# Fitting an antibody to a Pseudomonas helix-turn-helix regulator

The binder covers a patch of helices and loops on its target, a helix-turn-helix transcriptional regulator from Pseudomonas. This surface mixes arginines and aspartates with a tryptophan and a histidine.

Target sequence: VFAALDEHPDALRRDDALYGLVATLAEVCQPWPSRGRVDFGAALRAREYLEDNLDQAVTLDDLARCAGRDRWSLSRDFRAYFGTSPHRYQTLRRLDRVRLQVRLGVGLVQAAVEAGFYDQSHMTRHFRQAFGIAPARWFTGLAAAPGSPGLGGGSRPER

Starting antibody Fv: VH: QVQLVQSGAEVKKPGSSVKVSCKASGYTFTDFDISWVRQAPGQGLEYLGYIQTVNGVHNYNDKFKGRVTITADKSTSTAYMELSSLRSEDTAVYYCARDGYDKDYNGMDVWGQGTMVTVSS VL: DVVMTQSPLSLPVTLGQPASISCRSSQSLLGDNGYTELYWFQQRPGQSPRRLIYKVSNRASGVPDRFSGSGSGTDFTLKISRVEAEDVGVYYCMQSLEGPITFGQGTKLEIK

Co-folded model of the target and the binder:
């Protein structure tokens, strides 16, 4: 069973155990590309860099350098291990940060910007793509605290 | 001024090797990658591979795998391309190019002057 | 490997007239981050290639505004609004989305 690509996150991609299972299945089930062996160590190093820099613009070249891998091989390694691209991974992790912050009482606008989105609209588009409903509807079903005042500085998208 | 200056023309026999140098100046060498491209007489451009100058990580076009080696020397700000087991069809102009990884640049923005390598018996 | 196909391969043009060069890729060049990895280079006779356009439509520094790029997905176009004598040379498209980097065959622009 292959991991889902670029559509919607699902329960199979929510924690390290599920990512580990997906990556193991992808290794067993996918045909080997002729361009060389997958380096899962490089993928893990890139994931760590993304986690440490979630709210920053991170390019594929940044990841390649930190992982010690050429950029095309790194992208392949990452997709093989995590079932999604580095950019998609960062977007999903930013959405997870937004969900946590709103549950802790941060307003949607502030949570979006602090997670690294351009603005609330940018975050809303990705949230809907990932979860199937708008953030406002999702959070009105959770007893979310009133939003805090203030909007943090925006981050530019990577690449 | 950003520039890449390559070593001079070479005449080689089949079966030998050639090593072309590419000296960078006018910028911080380890901030960019170096790519190598060749052009046979009257023909188009063909990619050989690249090196990340900061860490030595490289990727070669499979067409040349086993015959091409790309290296970089940070202390002299110089990249090298070595092609072994030369054949007459390796006769070409060999270019180095600075490959951008800056968020505002990608692609080969500065090119060396080219090095003609002639392989003849 | 991604195949890059240019048309026409030879392009005679009258001075002052527009020119248009097509480039087609064997797969989409749209990256995960939303940027399309398509580039145009000019090689004047006897010179090294020179980058004209990066990421489809962005002119490199020092490139006259008579040059423009457009396109998406797999179909791309380089246009010269008014050809000048200095525009003689060979034009290449290039993709960098997938390794190895690949070039089109080149389009030789000549003045009639």

Every structure and every effect on binding here comes from a computational prediction, with nothing measured. Numbering is sequential along each chain. Binder residues are marked heavy or light, and all others belong to the target. Each variant is compared with the parent, the best design so far.

## Heavy p.Gln52Glu

Problem: Heavy Gln52, in CDR-H2, hydrogen-bonds to the backbone of target Arg69. If p.Gln52Glu were made, would predicted binding suffer?

Solution: Yes, severely. No reliable pose emerges. Glutamine's amide can donate a hydrogen bond and charged glutamate cannot, so the swap probably breaks that backbone link.

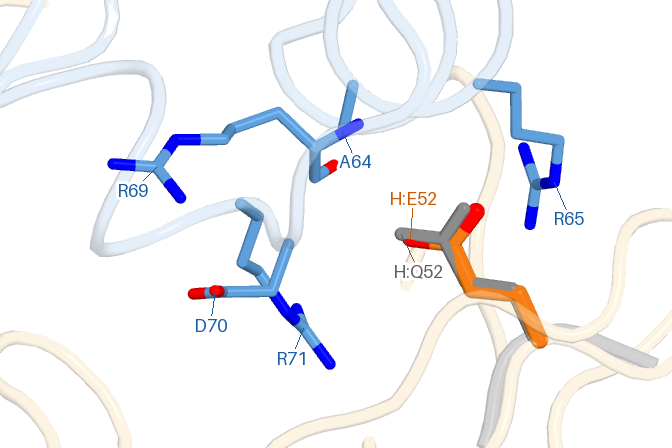
Heavy p.Gln52Glu on the parent's pose, with the old side chain gray, the new one orange and target residues, including Arg65 and Arg69, blue. Throughout, dashed lines are the polar contacts of just the one model drawn; the text follows the consensus of the predictions, so the two can differ.

## Heavy p.Val54Glu

Problem: Heavy Val54, in CDR-H2, rests against target Arg65. What is the net effect of p.Val54Glu on predicted binding?

Solution: A large net loss. The antibody cannot be placed with confidence. Although glutamate could pair with arginine, this spot may need nonpolar contact with the arginine's carbon stem.

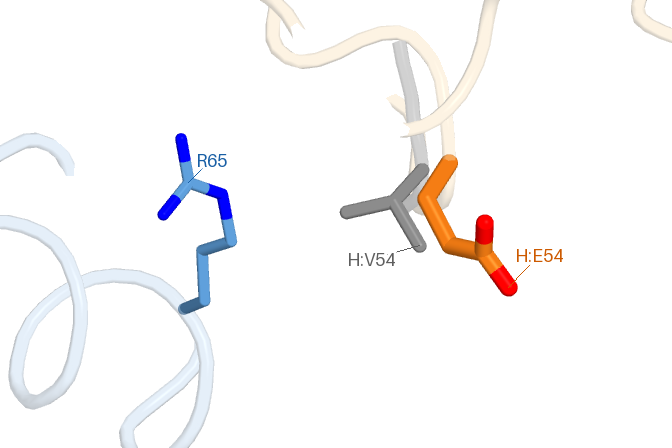
Heavy p.Val54Glu on the parent's pose, beside target Arg65.

## Light p.Gly99Asp

Problem: Light Gly99, in CDR-L3, grazes target Trp72. Is the p.Gly99Asp variant predicted to bind more strongly or more weakly than the parent?

Solution: Far more weakly. Its pose is uncertain, but there may be no room for a charged side chain beside the tryptophan ring.

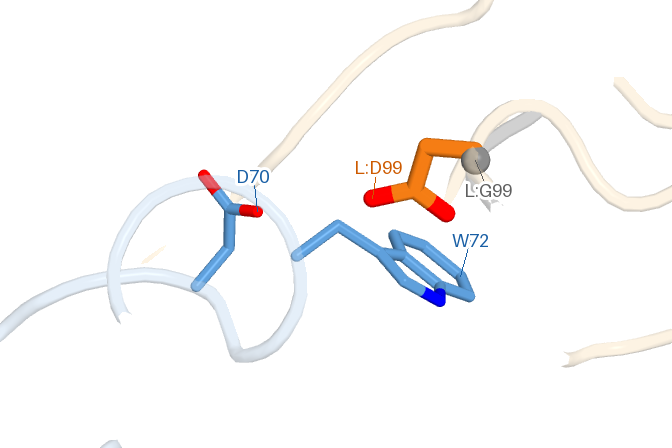
Light p.Gly99Asp on the parent's pose, with target Asp70 and Trp72.

## Heavy p.Val57His

Problem: Heavy Val57, in CDR-H2, lies against target Gly68, Arg69 and Asp70. If we swap in p.Val57His, does the modelled hold on the target change?

Solution: Yes, it loosens greatly. No dependable pose is found. The imidazole ring is plausibly too bulky or polar to sit against this loop.

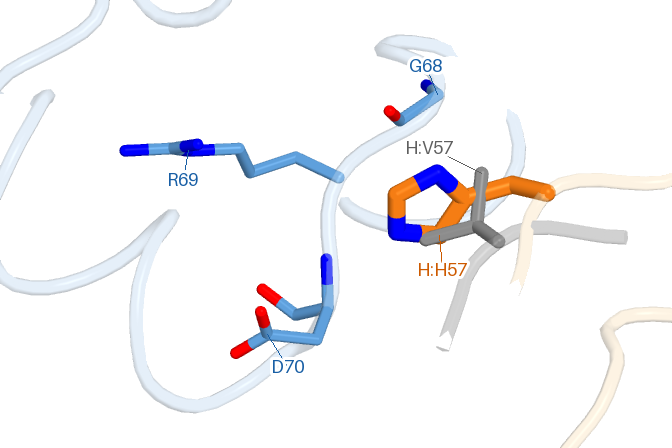
Heavy p.Val57His with target Gly68, Arg69 and Asp70.

## Heavy p.Tyr50Trp

Problem: Heavy Tyr50, in CDR-H2, contacts target Asp70 and Trp72 and hydrogen-bonds to the Arg71 backbone. Is the p.Tyr50Trp variant predicted to bind worse than the parent?

Solution: Yes, it is worse, and its placement is unsettled. Tryptophan is aromatic too, but it is larger and lacks the hydroxyl that likely makes the backbone bond.

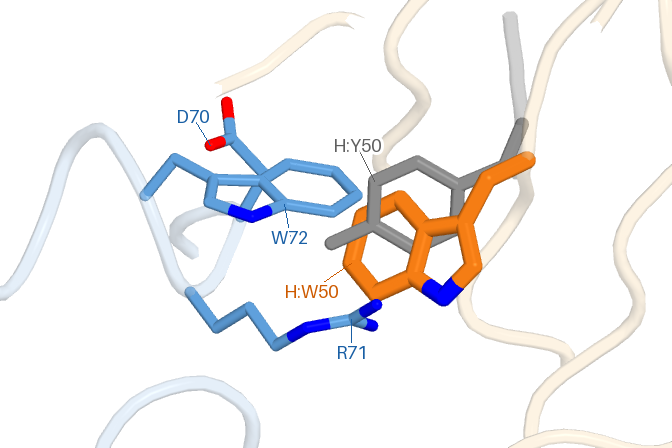
Heavy p.Tyr50Trp with target Asp70, Arg71 and Trp72.

## Heavy p.Val57Gln

Problem: Heavy Val57 still covers the target loop from Gly68 to Asp70. If p.Val57Gln were made, would computed binding suffer?

Solution: Yes, it would. No trustworthy pose results. Flexible glutamine and rigid histidine both fall short, suggesting that this loop prefers a compact, nonpolar neighbor.

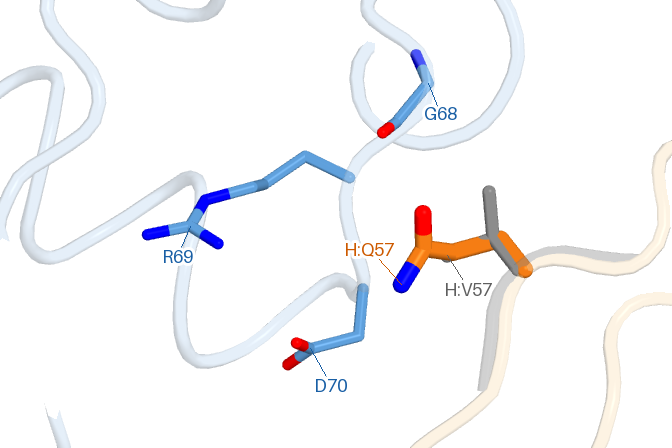
Heavy p.Val57Gln on the parent's pose, with target Gly68, Arg69 and Asp70.

## Light p.Ser96Asp

Problem: Light Ser96, in CDR-L3, hydrogen-bonds through its backbone to target Trp72. What net effect on binding is expected from p.Ser96Asp?

Solution: A large net loss, with no well-defined pose. Even a backbone contact can depend on its side chain: added charge may distort the loop that presents it.

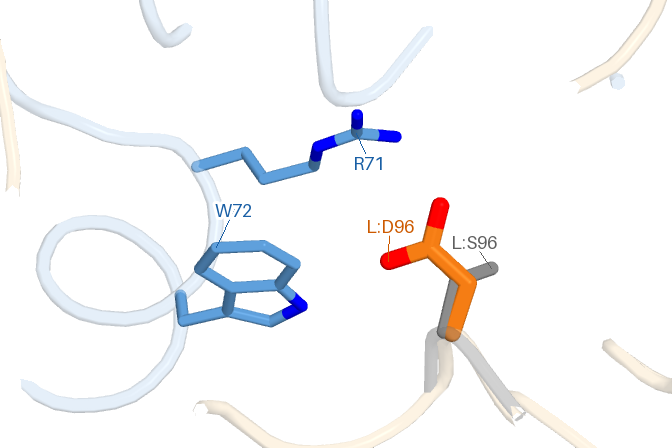
Light p.Ser96Asp on the parent's pose, with target Arg71 and Trp72.

## Light p.Asn33Gly

Problem: Light Asn33, in CDR-L1, leans on target His87. Is the p.Asn33Gly variant a stronger or weaker predicted binder than the parent?

Solution: Stronger, and it becomes the parent. The glycine only brushes His87. Removing the side chain may relieve crowding or let the loop bend more comfortably against the target.

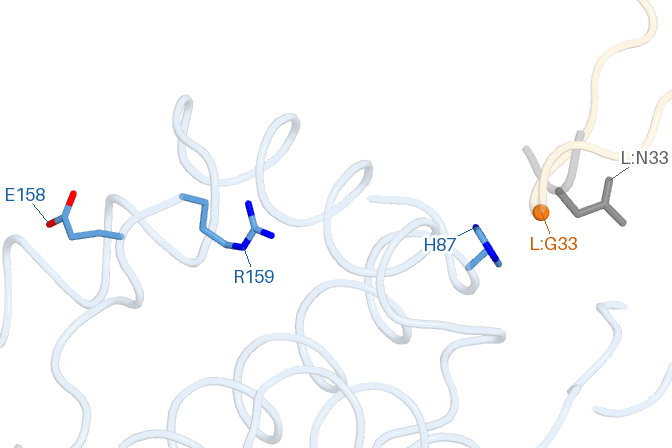
Light p.Asn33Gly with target His87, Glu158 and Arg159.

## Heavy p.Asp102Ser

Problem: Heavy Asp102, in CDR-H3, makes no lasting contact with the target. With p.Asp102Ser swapped in, is the binder expected to hold on any differently?

Solution: Yes, it is predicted to hold on better, and the swap is kept. The serine has no consistent contact either, though heavy Asn59 now reaches target Trp72. The benefit may be indirect, as local contacts do not explain it.

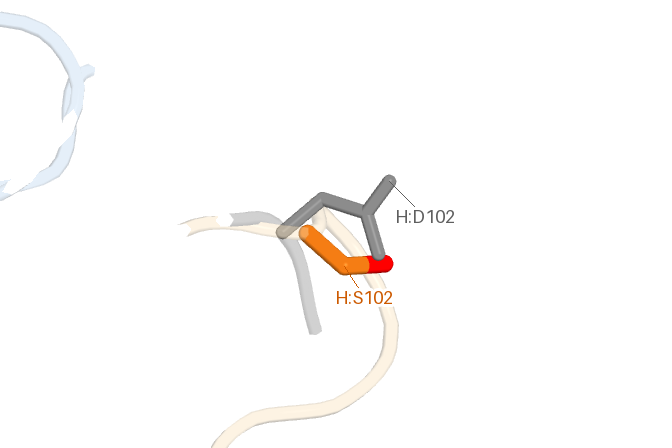
Heavy p.Asp102Ser, with no target residue near enough to draw.

## Heavy p.Tyr101Asp

Problem: Heavy Tyr101, in CDR-H3, sits against target Asp61 and hydrogen-bonds to it through its own backbone. Is the p.Tyr101Asp variant worse than the parent in predicted binding?

Solution: No, it is better, and it is carried forward. The aspartate's backbone bonds to both target Thr59 and Asp61, and the residue nestles against Thr59. A smaller side chain may let the loop settle there, apparently outweighing the like charge on nearby Asp61.

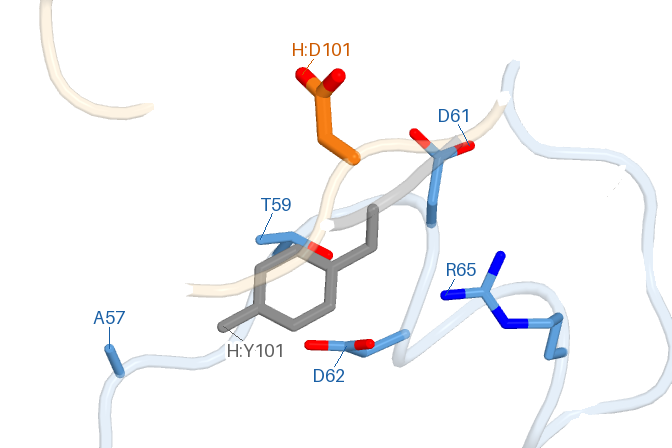
Heavy p.Tyr101Asp with target Thr59, Asp61 and Arg65.

## Light p.Gly33Ala

Problem: Light Gly33 makes only glancing contact with target His87. If p.Gly33Ala were made, would modelled binding suffer?

Solution: Yes, badly. Alanine presses on His87. Light Asp32 gains a salt bridge to target Arg79 and packing against Ser85, but loses its hydrogen bonds to Ser85 and the His87 backbone. Heavy Tyr47 also leaves target Trp72. One methyl group seems enough to disturb how the loop sits.

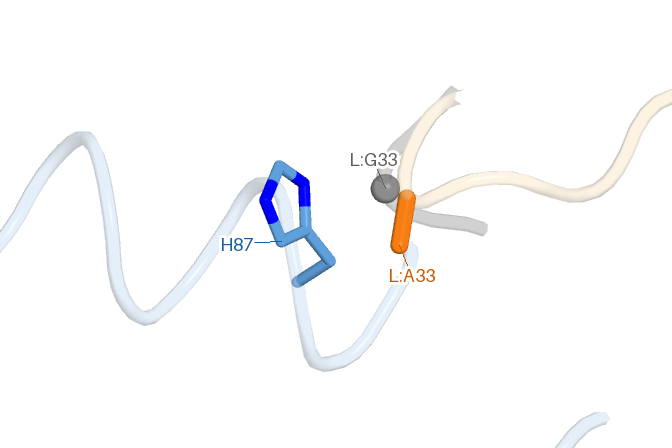
Light p.Gly33Ala beside target His87.

## Light p.Gly33Asp

Problem: The parent retains light Gly33, just within reach of target His87. What is the net effect of p.Gly33Asp on computed binding?

Solution: A large net loss. Aspartate lies against His87 and the pose shifts. Heavy Val57 loses target Asp70, heavy Asn59 loses Trp72, and heavy Asp101 loses its bond to Thr59. Asparagine, alanine and aspartate all trail glycine, which suggests that this position needs free space or an unusually flexible backbone.

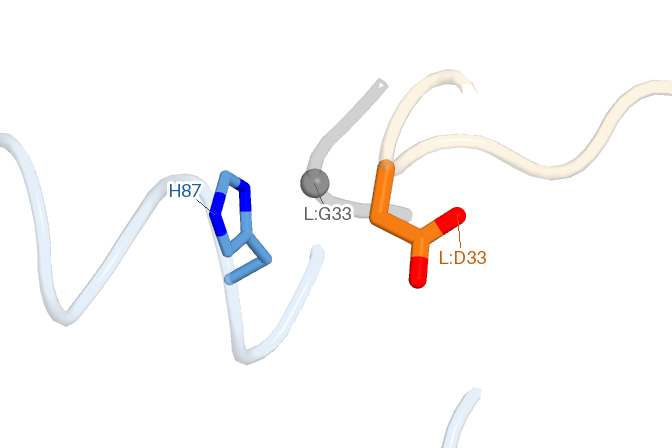
Light p.Gly33Asp beside target His87.

## Heavy p.Gln52Ile

Problem: In the current parent, heavy Gln52 touches target Arg65 and bonds to the Arg69 backbone. Is the p.Gln52Ile variant expected to be a stronger or weaker binder?

Solution: Much weaker. Isoleucine packs against target Ala64 and Arg65, but the hydrogen bond is gone, as is heavy Tyr47's contact with Trp72. Together with the glutamate variant, this points to a need for a hydrogen-bond donor.

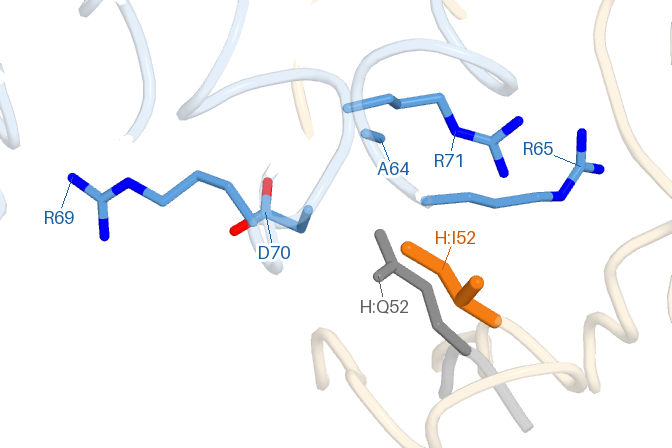
Heavy p.Gln52Ile with target Ala64, Arg65 and Arg69.

## Heavy p.Gly100Arg

Problem: Heavy Gly100, in CDR-H3, skims target Asp61, Arg65 and Arg71. If we swap in p.Gly100Arg, does the predicted grip change?

Solution: Yes, it weakens. Arginine forms salt bridges with target Asp61 and Asp62 but lies against positively charged Arg65. Heavy Thr30 gains a backbone bond to Arg65, while heavy Asp101 no longer packs against Thr59 or sits close to Asp61's charge. Repulsion and lost packing may cost more than the bridges return.

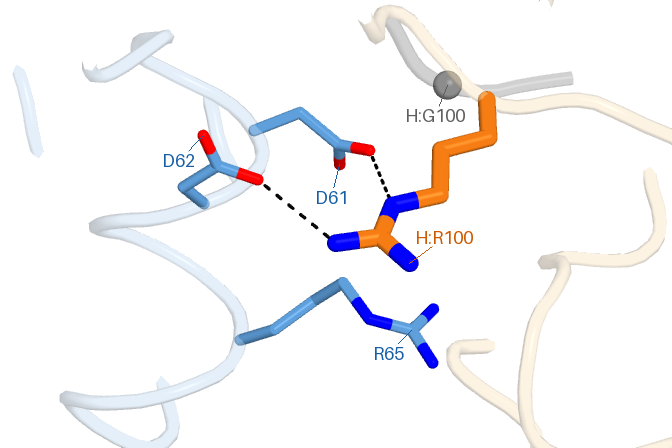
Heavy p.Gly100Arg with target Asp61, Asp62 and Arg65.

## Light p.Asp32Gln

Problem: Light Asp32, in CDR-L1, rests on target His87 and hydrogen-bonds to its backbone and to Ser85. Is the p.Asp32Gln variant a worse predicted binder than the parent?

Solution: Yes, it is worse. Glutamine touches Ser85 but makes neither hydrogen bond. The shorter carboxylate probably has the reach and geometry to accept both.

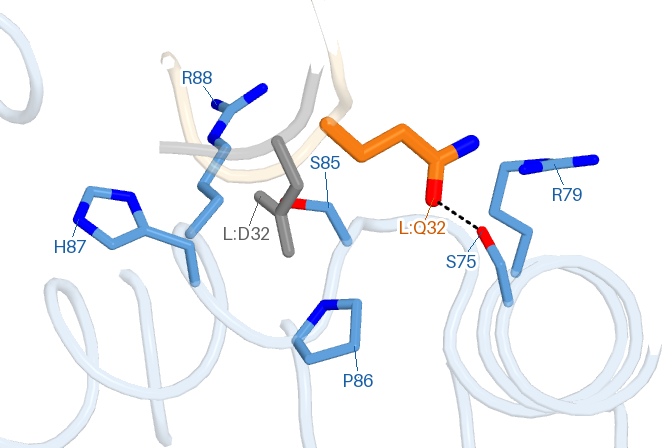
Light p.Asp32Gln with target Arg79, Ser85 and His87.

## Light p.Glu98Met

Problem: Light Glu98, in CDR-L3, has only marginal contact with target Trp72. If p.Glu98Met were made, would predicted binding suffer?

Solution: Yes, it would. Methionine makes equally little contact with the ring, and light Gly33 gains a backbone bond to target His87. These contacts leave the loss unexplained.

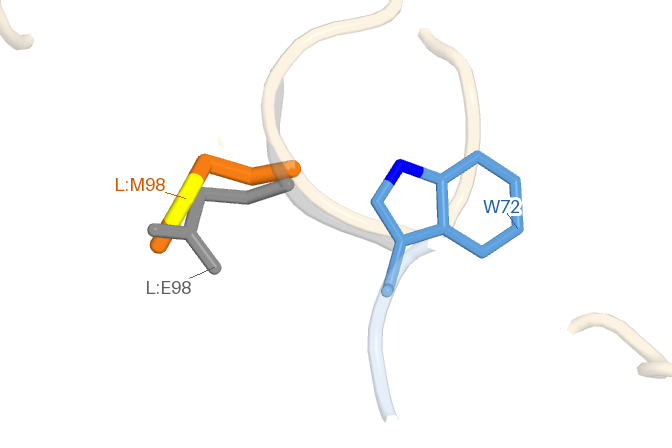
Light p.Glu98Met beside target Trp72.

## The resulting design

The best design combines light p.Asn33Gly, heavy p.Asp102Ser and heavy p.Tyr101Asp. It is predicted to bind far better than the start, with a confidently modelled interface.

Final sequence: VH: QVQLVQSGAEVKKPGSSVKVSCKASGYTFTDFDISWVRQAPGQGLEYLGYIQTVNGVHNYNDKFKGRVTITADKSTSTAYMELSSLRSEDTAVYYCARDGDSKDYNGMDVWGQGTMVTVSS VL: DVVMTQSPLSLPVTLGQPASISCRSSQSLLGDGGYTELYWFQQRPGQSPRRLIYKVSNRASGVPDRFSGSGSGTDFTLKISRVEAEDVGVYYCMQSLEGPITFGQGTKLEIK

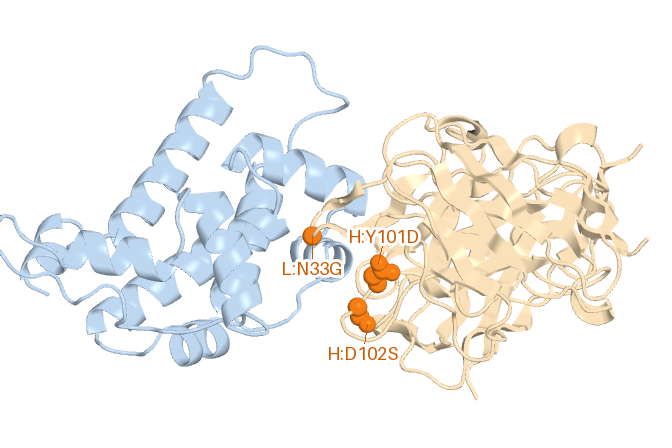
The whole final complex, with the target pale blue, the binder pale orange and side chains that differ from the start as orange spheres.

## What this target wants from a binder

The predictions favor a snug enclosure for target Trp72, built from heavy Tyr47, heavy Tyr50, heavy Asn59 and light Ile101, with backbone bonds from light Ser96 and light Leu97. Two salt bridges accompany it, from heavy Asp33 to target Arg65 and from heavy Asp99 to Arg71, though no swap tests them.

They also favor well-placed polar groups: tyrosine at heavy 50, glutamine at heavy 52 and aspartate at light 32, each bonding to the target's backbone. Compact, nonpolar valine suits heavy 54 and heavy 57. Elsewhere, small residues do best among those tried, with glycine at light 33, light 99 and heavy 100, aspartate at heavy 101, and serine at heavy 102 and light 96.

The predictions argue against adding acids beside target Trp72, replacing light Glu98 with methionine, or trading a hydrogen bond for more packing. A nearby opposite charge is also a poor guide by itself, since variants that gain salt bridges here can still lose predicted binding.